The target is a helix-turn-helix transcriptional regulator from a Chloroflexota bacterium, possibly a single domain of the full protein.

Target sequence: MYSSPLTSPPSLREFRAHFQALASLTRLRILQHLAGVPQTTVQDLADALDVSQPRLSWHLRMLRRGHLVNSRRSGRAVYCSLNREAIHAYQRELSSLMAPRPKVRAPNERSEVYLR

Starting design, a 65-residue minibinder: QWSEEALLEALEIARDQMRRLAREARDTGFARELRALLRILDRLIEYFRRRLERAERERRRRRRQ

Predicted starting complex, target first:
């Protein structure tokens, strides 16, 4: 079971969910742990962080809504991992927003609402 | 207007939590990435804060007319 992939620039609603998911010390510690491994089970993660499984499940739901974590069920276990593809997509869009704009645009560049 | 205000609030809270973790973290690769993101986040917060201030000034100007 996976989070939906980002196939276009994140909308404003998606950016809000992304940063709402980051707005928790507990969730940042989850991400720190996941950054150090390719994947882990929900059980092992709960044990590592000393967080109850119901509380961890709520946090993982928030992280999935924010496109920060993928989940996959295999047998009785649920595995979770960083959603590196989506994280990089958010970082690219943030960097693009803040990059110096060139004075001359390519003739064929279209107007799009990236934050919608 | 509600969506940009809600985004700004989420950005500010995320920045504050990331700062707390960065202070706790030792000199690690994760901590370095977190601090780099914080610099970007500070710029983004200022960007949206200025946009919201401009929008509020425009609303006040139109209401007076």
């Amino acid at each position: 079971m996976y989070s939906s992939p980002l196939t276009s620039p994140p909308s404003l609603r998606e950016f809000r969910a992304h940063f709402q998911a980051l707005a928790s010390l507990t969730r940042l510690r989850i991400l720190q742990h996941l950054a150090g491994v390719p994947q882990t089970t929900v059980q092992d993660l709960a044990d590592a962080l000393d967080v109850s499984q119901p509380r961890l499940s709520w946090h993982l739901r928030m992280l999935r809504r924010g496109h920060l974590v993928n989940s996959r069920r295999s047998g009785r276990a649920v595995y979770c991992s960083l959603n590196r593809e989506a994280i990089h997509a958010y970082q690219r869009e943030l960097s693009s927003l803040m990059a110096p704009r060139p004075k001359v645009r390519a003739p064929n560049e279209r107007s799009e609402v990236y934050l919608r | 207007q509600w969506s940009e205000e809600a985004l700004l609030e989420a950005l500010e809270i995320a920045r504050d939590q990331m700062r707390r973790l960065a202070r706790e973290a030792r000199d690690t690769g994760f901590a370095r990435e977190l601090r780099a993101l914080l610099r970007i986040l500070d710029r983004l917060i200022e960007y949206f804060r200025r946009r919201l201030e401009r929008a509020e000034r425009e609303r006040r100007r139109r209401r007076r007319q």

The site is largely helical, taking in target residues from L12 to A35, with a short loop at A23 and S24, and from R84 to M98. The binder meets it with two helices. All structures here are modeled, and every effect on binding is a prediction drawn from them, not a measurement. Each mutant is built on the incumbent, the best design so far, and swaps always refer to binder residues.

L21F changes a helix 1 leucine that rests against the target's L25 and L28. Versus the incumbent, here the starting design, it is predicted to bind far better and is carried forward. The ring keeps those contacts and also reaches target R29 and Q32, while binder L34 meets target L28. Broader nonpolar coverage probably outweighs the lost salt bridge between binder E24 and target R29.

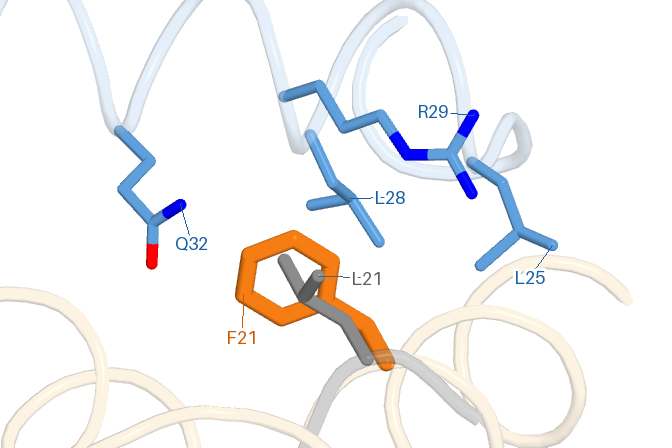
L21F beside target L25, L28, R29 and Q32, with the old side chain gray, the new one orange and target residues blue. Only one of the repeated predictions is pictured each time, with dashes for its possible hydrogen bonds; the text counts only contacts that most of the models share.

F30Y adds a hydroxyl to a helix 2 ring lying against target L31, Q32 and A35. The computed verdict is a large loss. The mutant cannot be placed reliably on the target, so its contacts are unknown; the hydroxyl may be crowded or lack a polar partner.

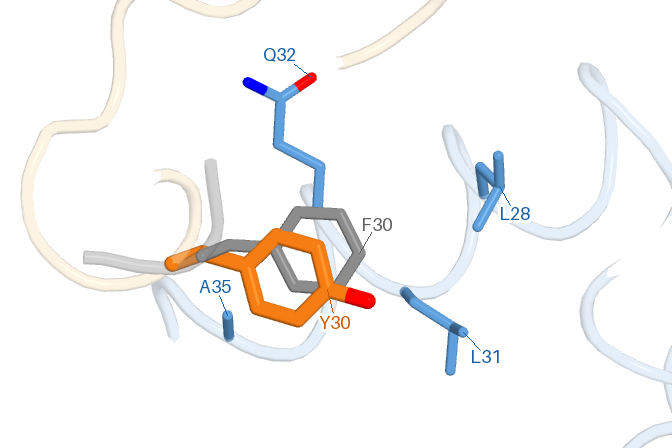
F30Y with target L28, L31, Q32 and A35.

L37V and R51Y come together in helix 2, where L37 touches target F19 and R51 has no steady partner. The model suggests that the pair greatly hinders recognition of the target. V37 only grazes target Q91, Y51 stays unengaged, and binder A10, Q17 and L34 each lose a contact. Valine may be too short to reach F19, though this mutant alone cannot separate the swaps.

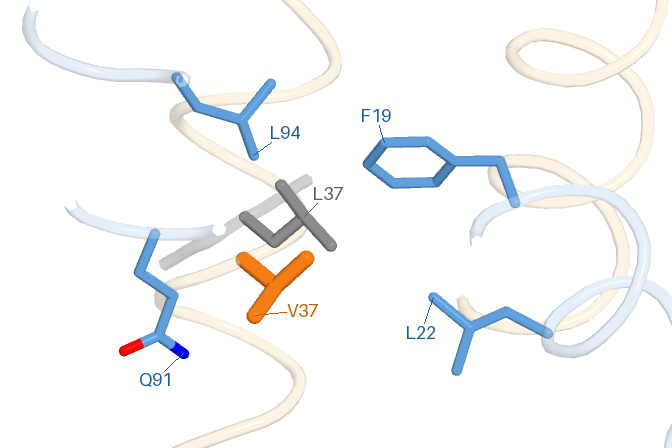
L37V with target F19, L22, Q91 and L94.

R20E reverses the charge of a helix 1 residue that leans on target L25. In simulations, the mutant is predicted to bind about as favorably as the incumbent, which stays. Glutamate also leans on L25, suggesting that this contact uses the side chain's carbon stem more than its charged tip.

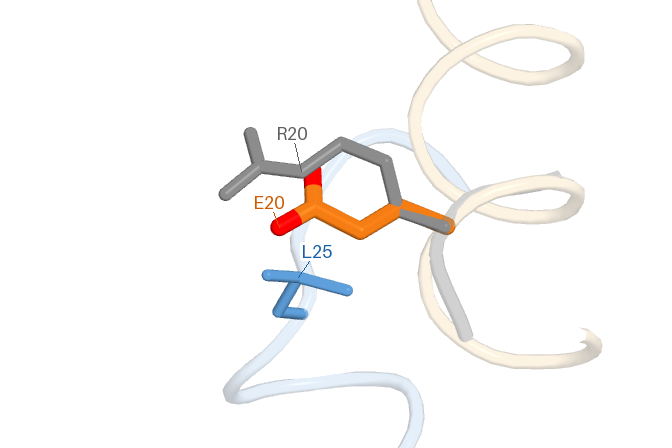
R20E next to target L25.

R51Y is next made alone, again replacing an arginine with no lasting target contact. The prediction flags it as roughly neutral for affinity, and it is not kept. Tyrosine finds no steady partner either, although the pose shifts and binder L44 leaves target L94. This points to L37V as the likely cause of the earlier pair's loss.

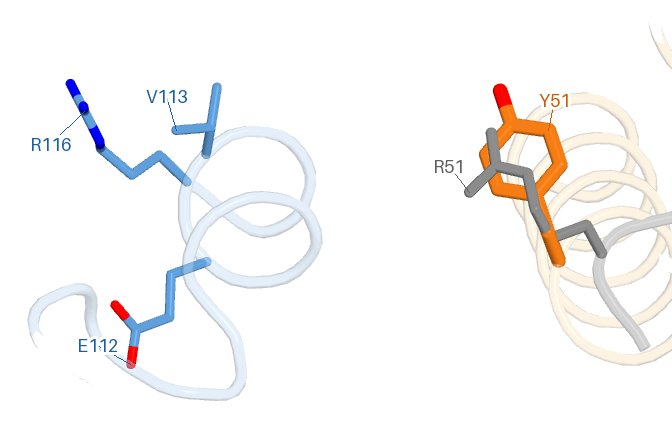
R51Y with target E112, V113 and R116.

A10G removes a helix 1 methyl group that sits against target F19 and Q20. In short, the predicted binding is far worse. Glycine makes no steady contact, and binder A6 and Q17 lose target R16 and S24, although binder M18 and I40 pick up contacts. The methyl probably fills a small gap, and glycine's flexibility may also weaken the helix.

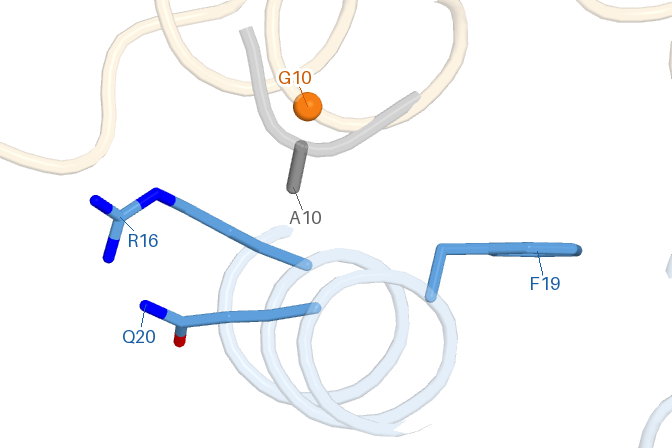
A10G with target R16, F19 and Q20.

A14E and M18R put charges into helix 1, where A14 nestles among target F19, L22 and A23 and M18 touches target L28. Versus the incumbent, the mutant is expected to bind far worse. No dependable pose emerges. Burying charge against this nonpolar surface is a plausible cost, but either swap could be responsible.

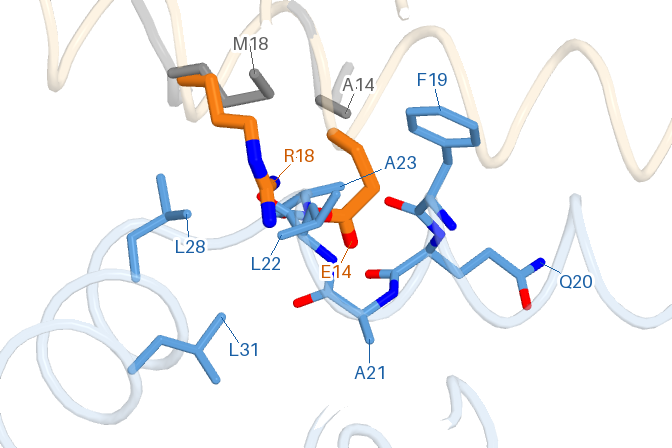
A14E and M18R, laid onto the earlier design's pose, with target F19, L22, A23, L28 and L31.

E33L and R43Y both alter helix 2. E33 merely brushes target Q91, while R43 lies against target M98 and hydrogen-bonds to its backbone. The computed verdict is a loss. L33 only skims target I87 and Q91, Y43 keeps the M98 packing without the hydrogen bond, and binder A6 loses target R16. The missing bond may matter, though neither swap is tested alone.

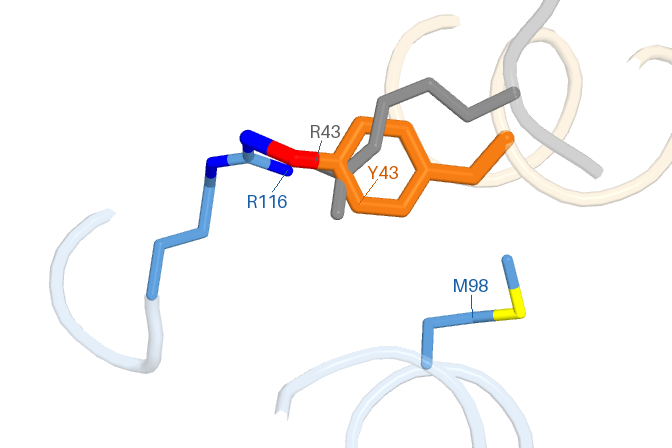
R43Y with target M98 and R116.

Q17N shortens a helix 1 glutamine that lies along target A23 and S24 and hydrogen-bonds to the backbone of target L25. The model suggests that this strongly hinders recognition. Asparagine retains only the A23 contact. Its amide is the same, but with one methylene fewer it apparently cannot reach the backbone beyond the loop.

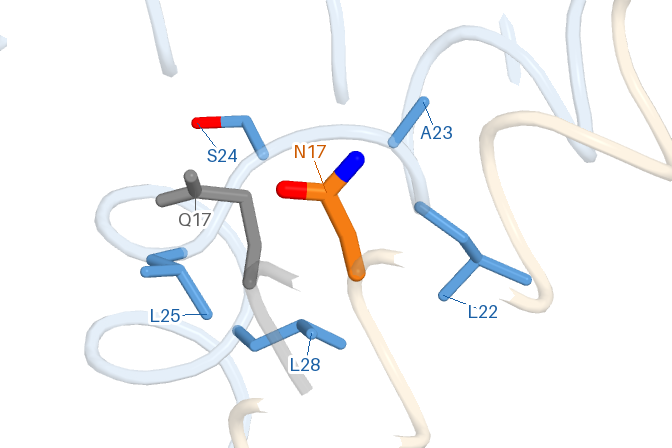
Q17N with target L22, A23, S24, L25 and L28.

L7I and F48Y are combined, replacing a helix 1 leucine against target F15 and R16 and a helix 2 ring against target L12. In simulations, the mutant's computed binding is far less favorable than the incumbent's. Its placement is too uncertain for contacts to be read. Isoleucine's branch near the backbone or tyrosine's hydroxyl could each disturb the fit.

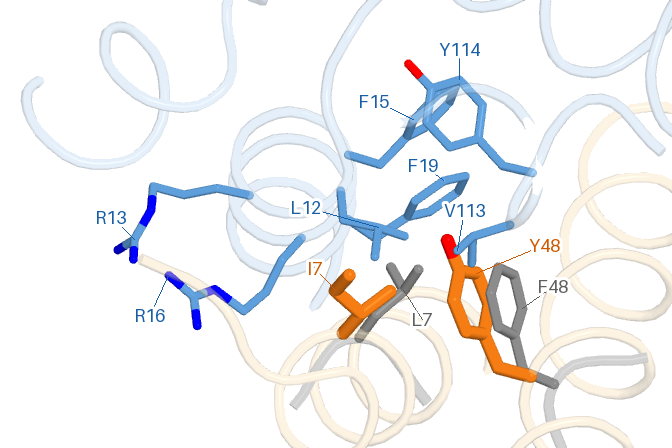
L7I and F48Y, laid onto the earlier design's pose, with target L12, F15, R16 and F19.

L7Q puts a polar side chain in place of the same leucine beside target F15 and R16. The prediction flags a large affinity loss. Glutamine touches target L12 and R16 and hydrogen-bonds to R16, but gives up F15, while binder A6, A10 and I13 each shed a contact. The new bond seemingly cannot repay the lost nonpolar packing.

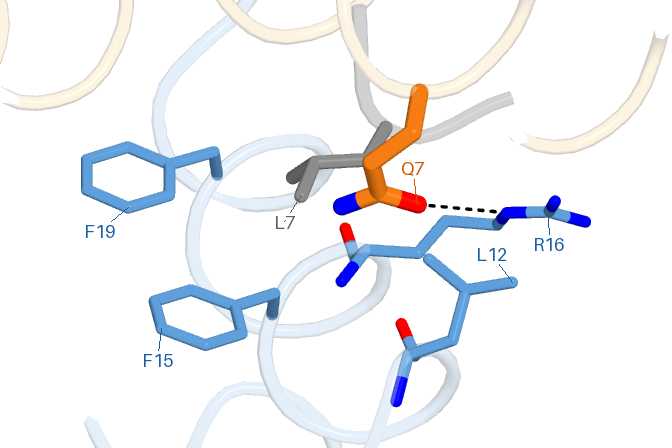
L7Q with target L12, F15, R16 and F19.

A14I and R51F enlarge the alanine enclosed by target F19, L22 and A23 and replace the unengaged arginine in helix 2. Summed up, the expected binding is far worse. The model settles on no reliable complex. Since position 51 tolerates tyrosine, crowding at position 14 is the likelier explanation, consistent with the mutant containing A14E, though neither isolates it.

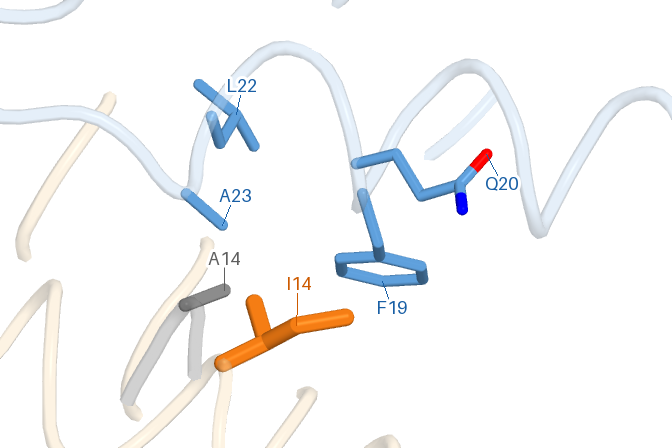
A14I with target F19, Q20, L22 and A23.

E4F and L44A change a helix 1 glutamate that hardly reaches target L12 and a helix 2 leucine against target L94 and M98. Versus the incumbent, the mutant is predicted to bind better, and both swaps are carried forward. F4 packs against L12, and A44 keeps the leucine's partners. Binder S3 and L37 gain target L12 and Q91, and binder E33 forms a salt bridge with target R84. The ring may add nonpolar contact while alanine lets helix 2 settle closer, but the credit cannot be divided.

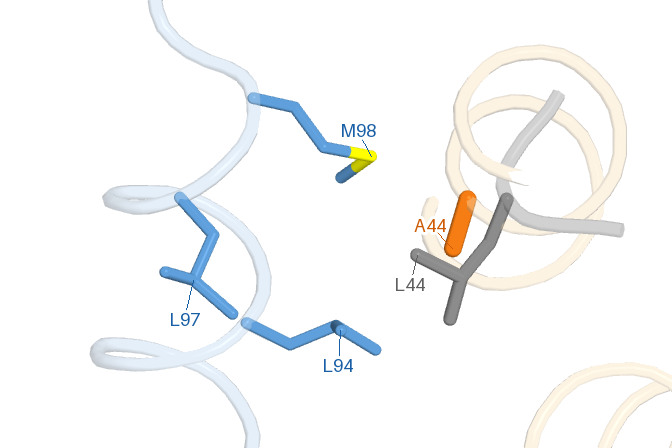
L44A with target L94, L97 and M98.

L7F enlarges the leucine, which in the new incumbent touches target F15. The computed verdict is neutral, and leucine stays. The ring holds F15 and adds target L12, and binder F48 reaches target L97. However, the binder's S3 contact, its A10 contact with target F19 and its E33 salt bridge disappear, so gains and losses may cancel.

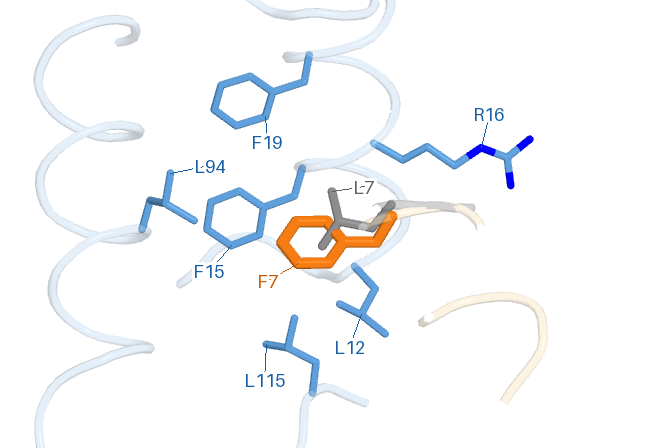
L7F with target L12, F15, R16, F19, L94 and L115.

F30S replaces the ring that covers target L31, Q32 and A35 with a small polar group. The model suggests that recognition suffers greatly. Serine scarcely touches Q32, and binder E33, L34 and L37 lose contacts, although binder Q17 regains the hydrogen bond to target L25's backbone that the incumbent lacks. Together with F30Y, this implies a need for a side chain both large and nonpolar.

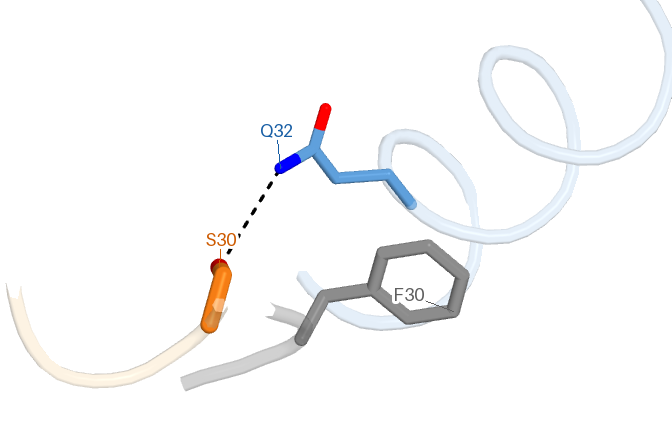
F30S with target Q32, the old binder laid onto the new pose.

Q17S and F21W alter the glutamine on target A23 and S24 and the ring spanning target L25, L28, R29 and Q32. In simulations, the mutant is predicted to bind less favorably than the incumbent. S17 still touches the loop. W21 keeps L28 and Q32 and hydrogen-bonds to Q32, but loses L25 and R29. The larger ring may fit less well, or serine may lack reach, as asparagine seems to.

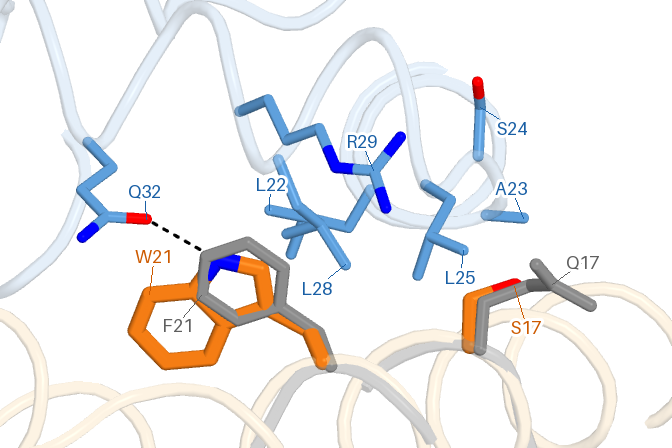
F21W and Q17S with target L22, A23, S24, L25, L28, R29 and Q32.

A36R lengthens a helix 2 residue with no regular target partner. The prediction flags little change in affinity, and the swap is not kept. Arginine only brushes target Q91, binder W2 meets target R16, and the binder's E33 salt bridge lapses. The position probably lies too near the interface's edge to matter much.

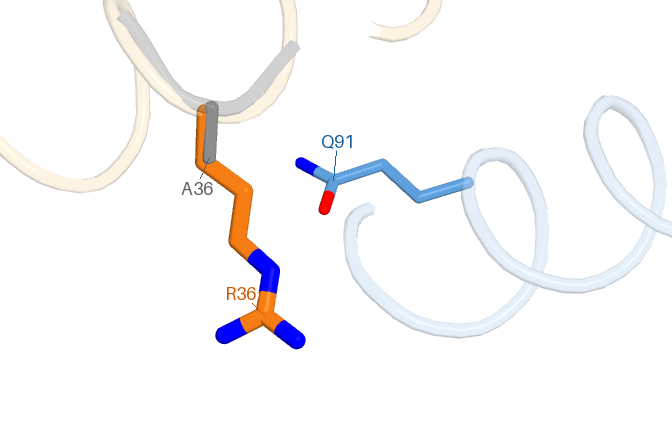
A36R near target Q91.

The best design overall carries L21F, E4F and L44A. Its modeled interface is confident, and it is predicted to bind far better than the starting design.

Final sequence: QWSFEALLEALEIARDQMRRFAREARDTGFARELRALLRILDRAIEYFRRRLERAERERRRRRRQ

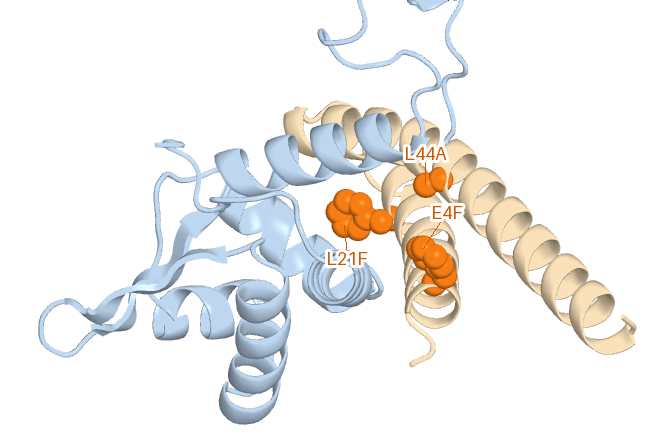
The final complex, with the target pale blue, the binder pale orange and side chains that differ from the start as orange spheres.

The predictions favor a binder that covers this target's nonpolar surface with side chains of closely matched size. They favor phenylalanine at binder position 21, over target L25 and L28, and at position 30, over target L31 and A35. Position 7 suits leucine or phenylalanine against target F15, and position 37 appears to need leucine's reach to target F19. Alanine is favored at position 10 and probably 14, close against F19, and glutamine at position 17, along the target's loop. F4 and A44 are favored as a pair, and R43 is tentatively worth keeping beside target M98. Binder positions 20, 36 and 51 tolerate the swaps tried. The predictions argue against glycine at 10, shortening at 17 or 37, polar groups at 7 or 30 and, less certainly, bulk or charge at 14 and 18; in the mutants seen here, a new side-chain hydrogen bond does not make up for lost packing.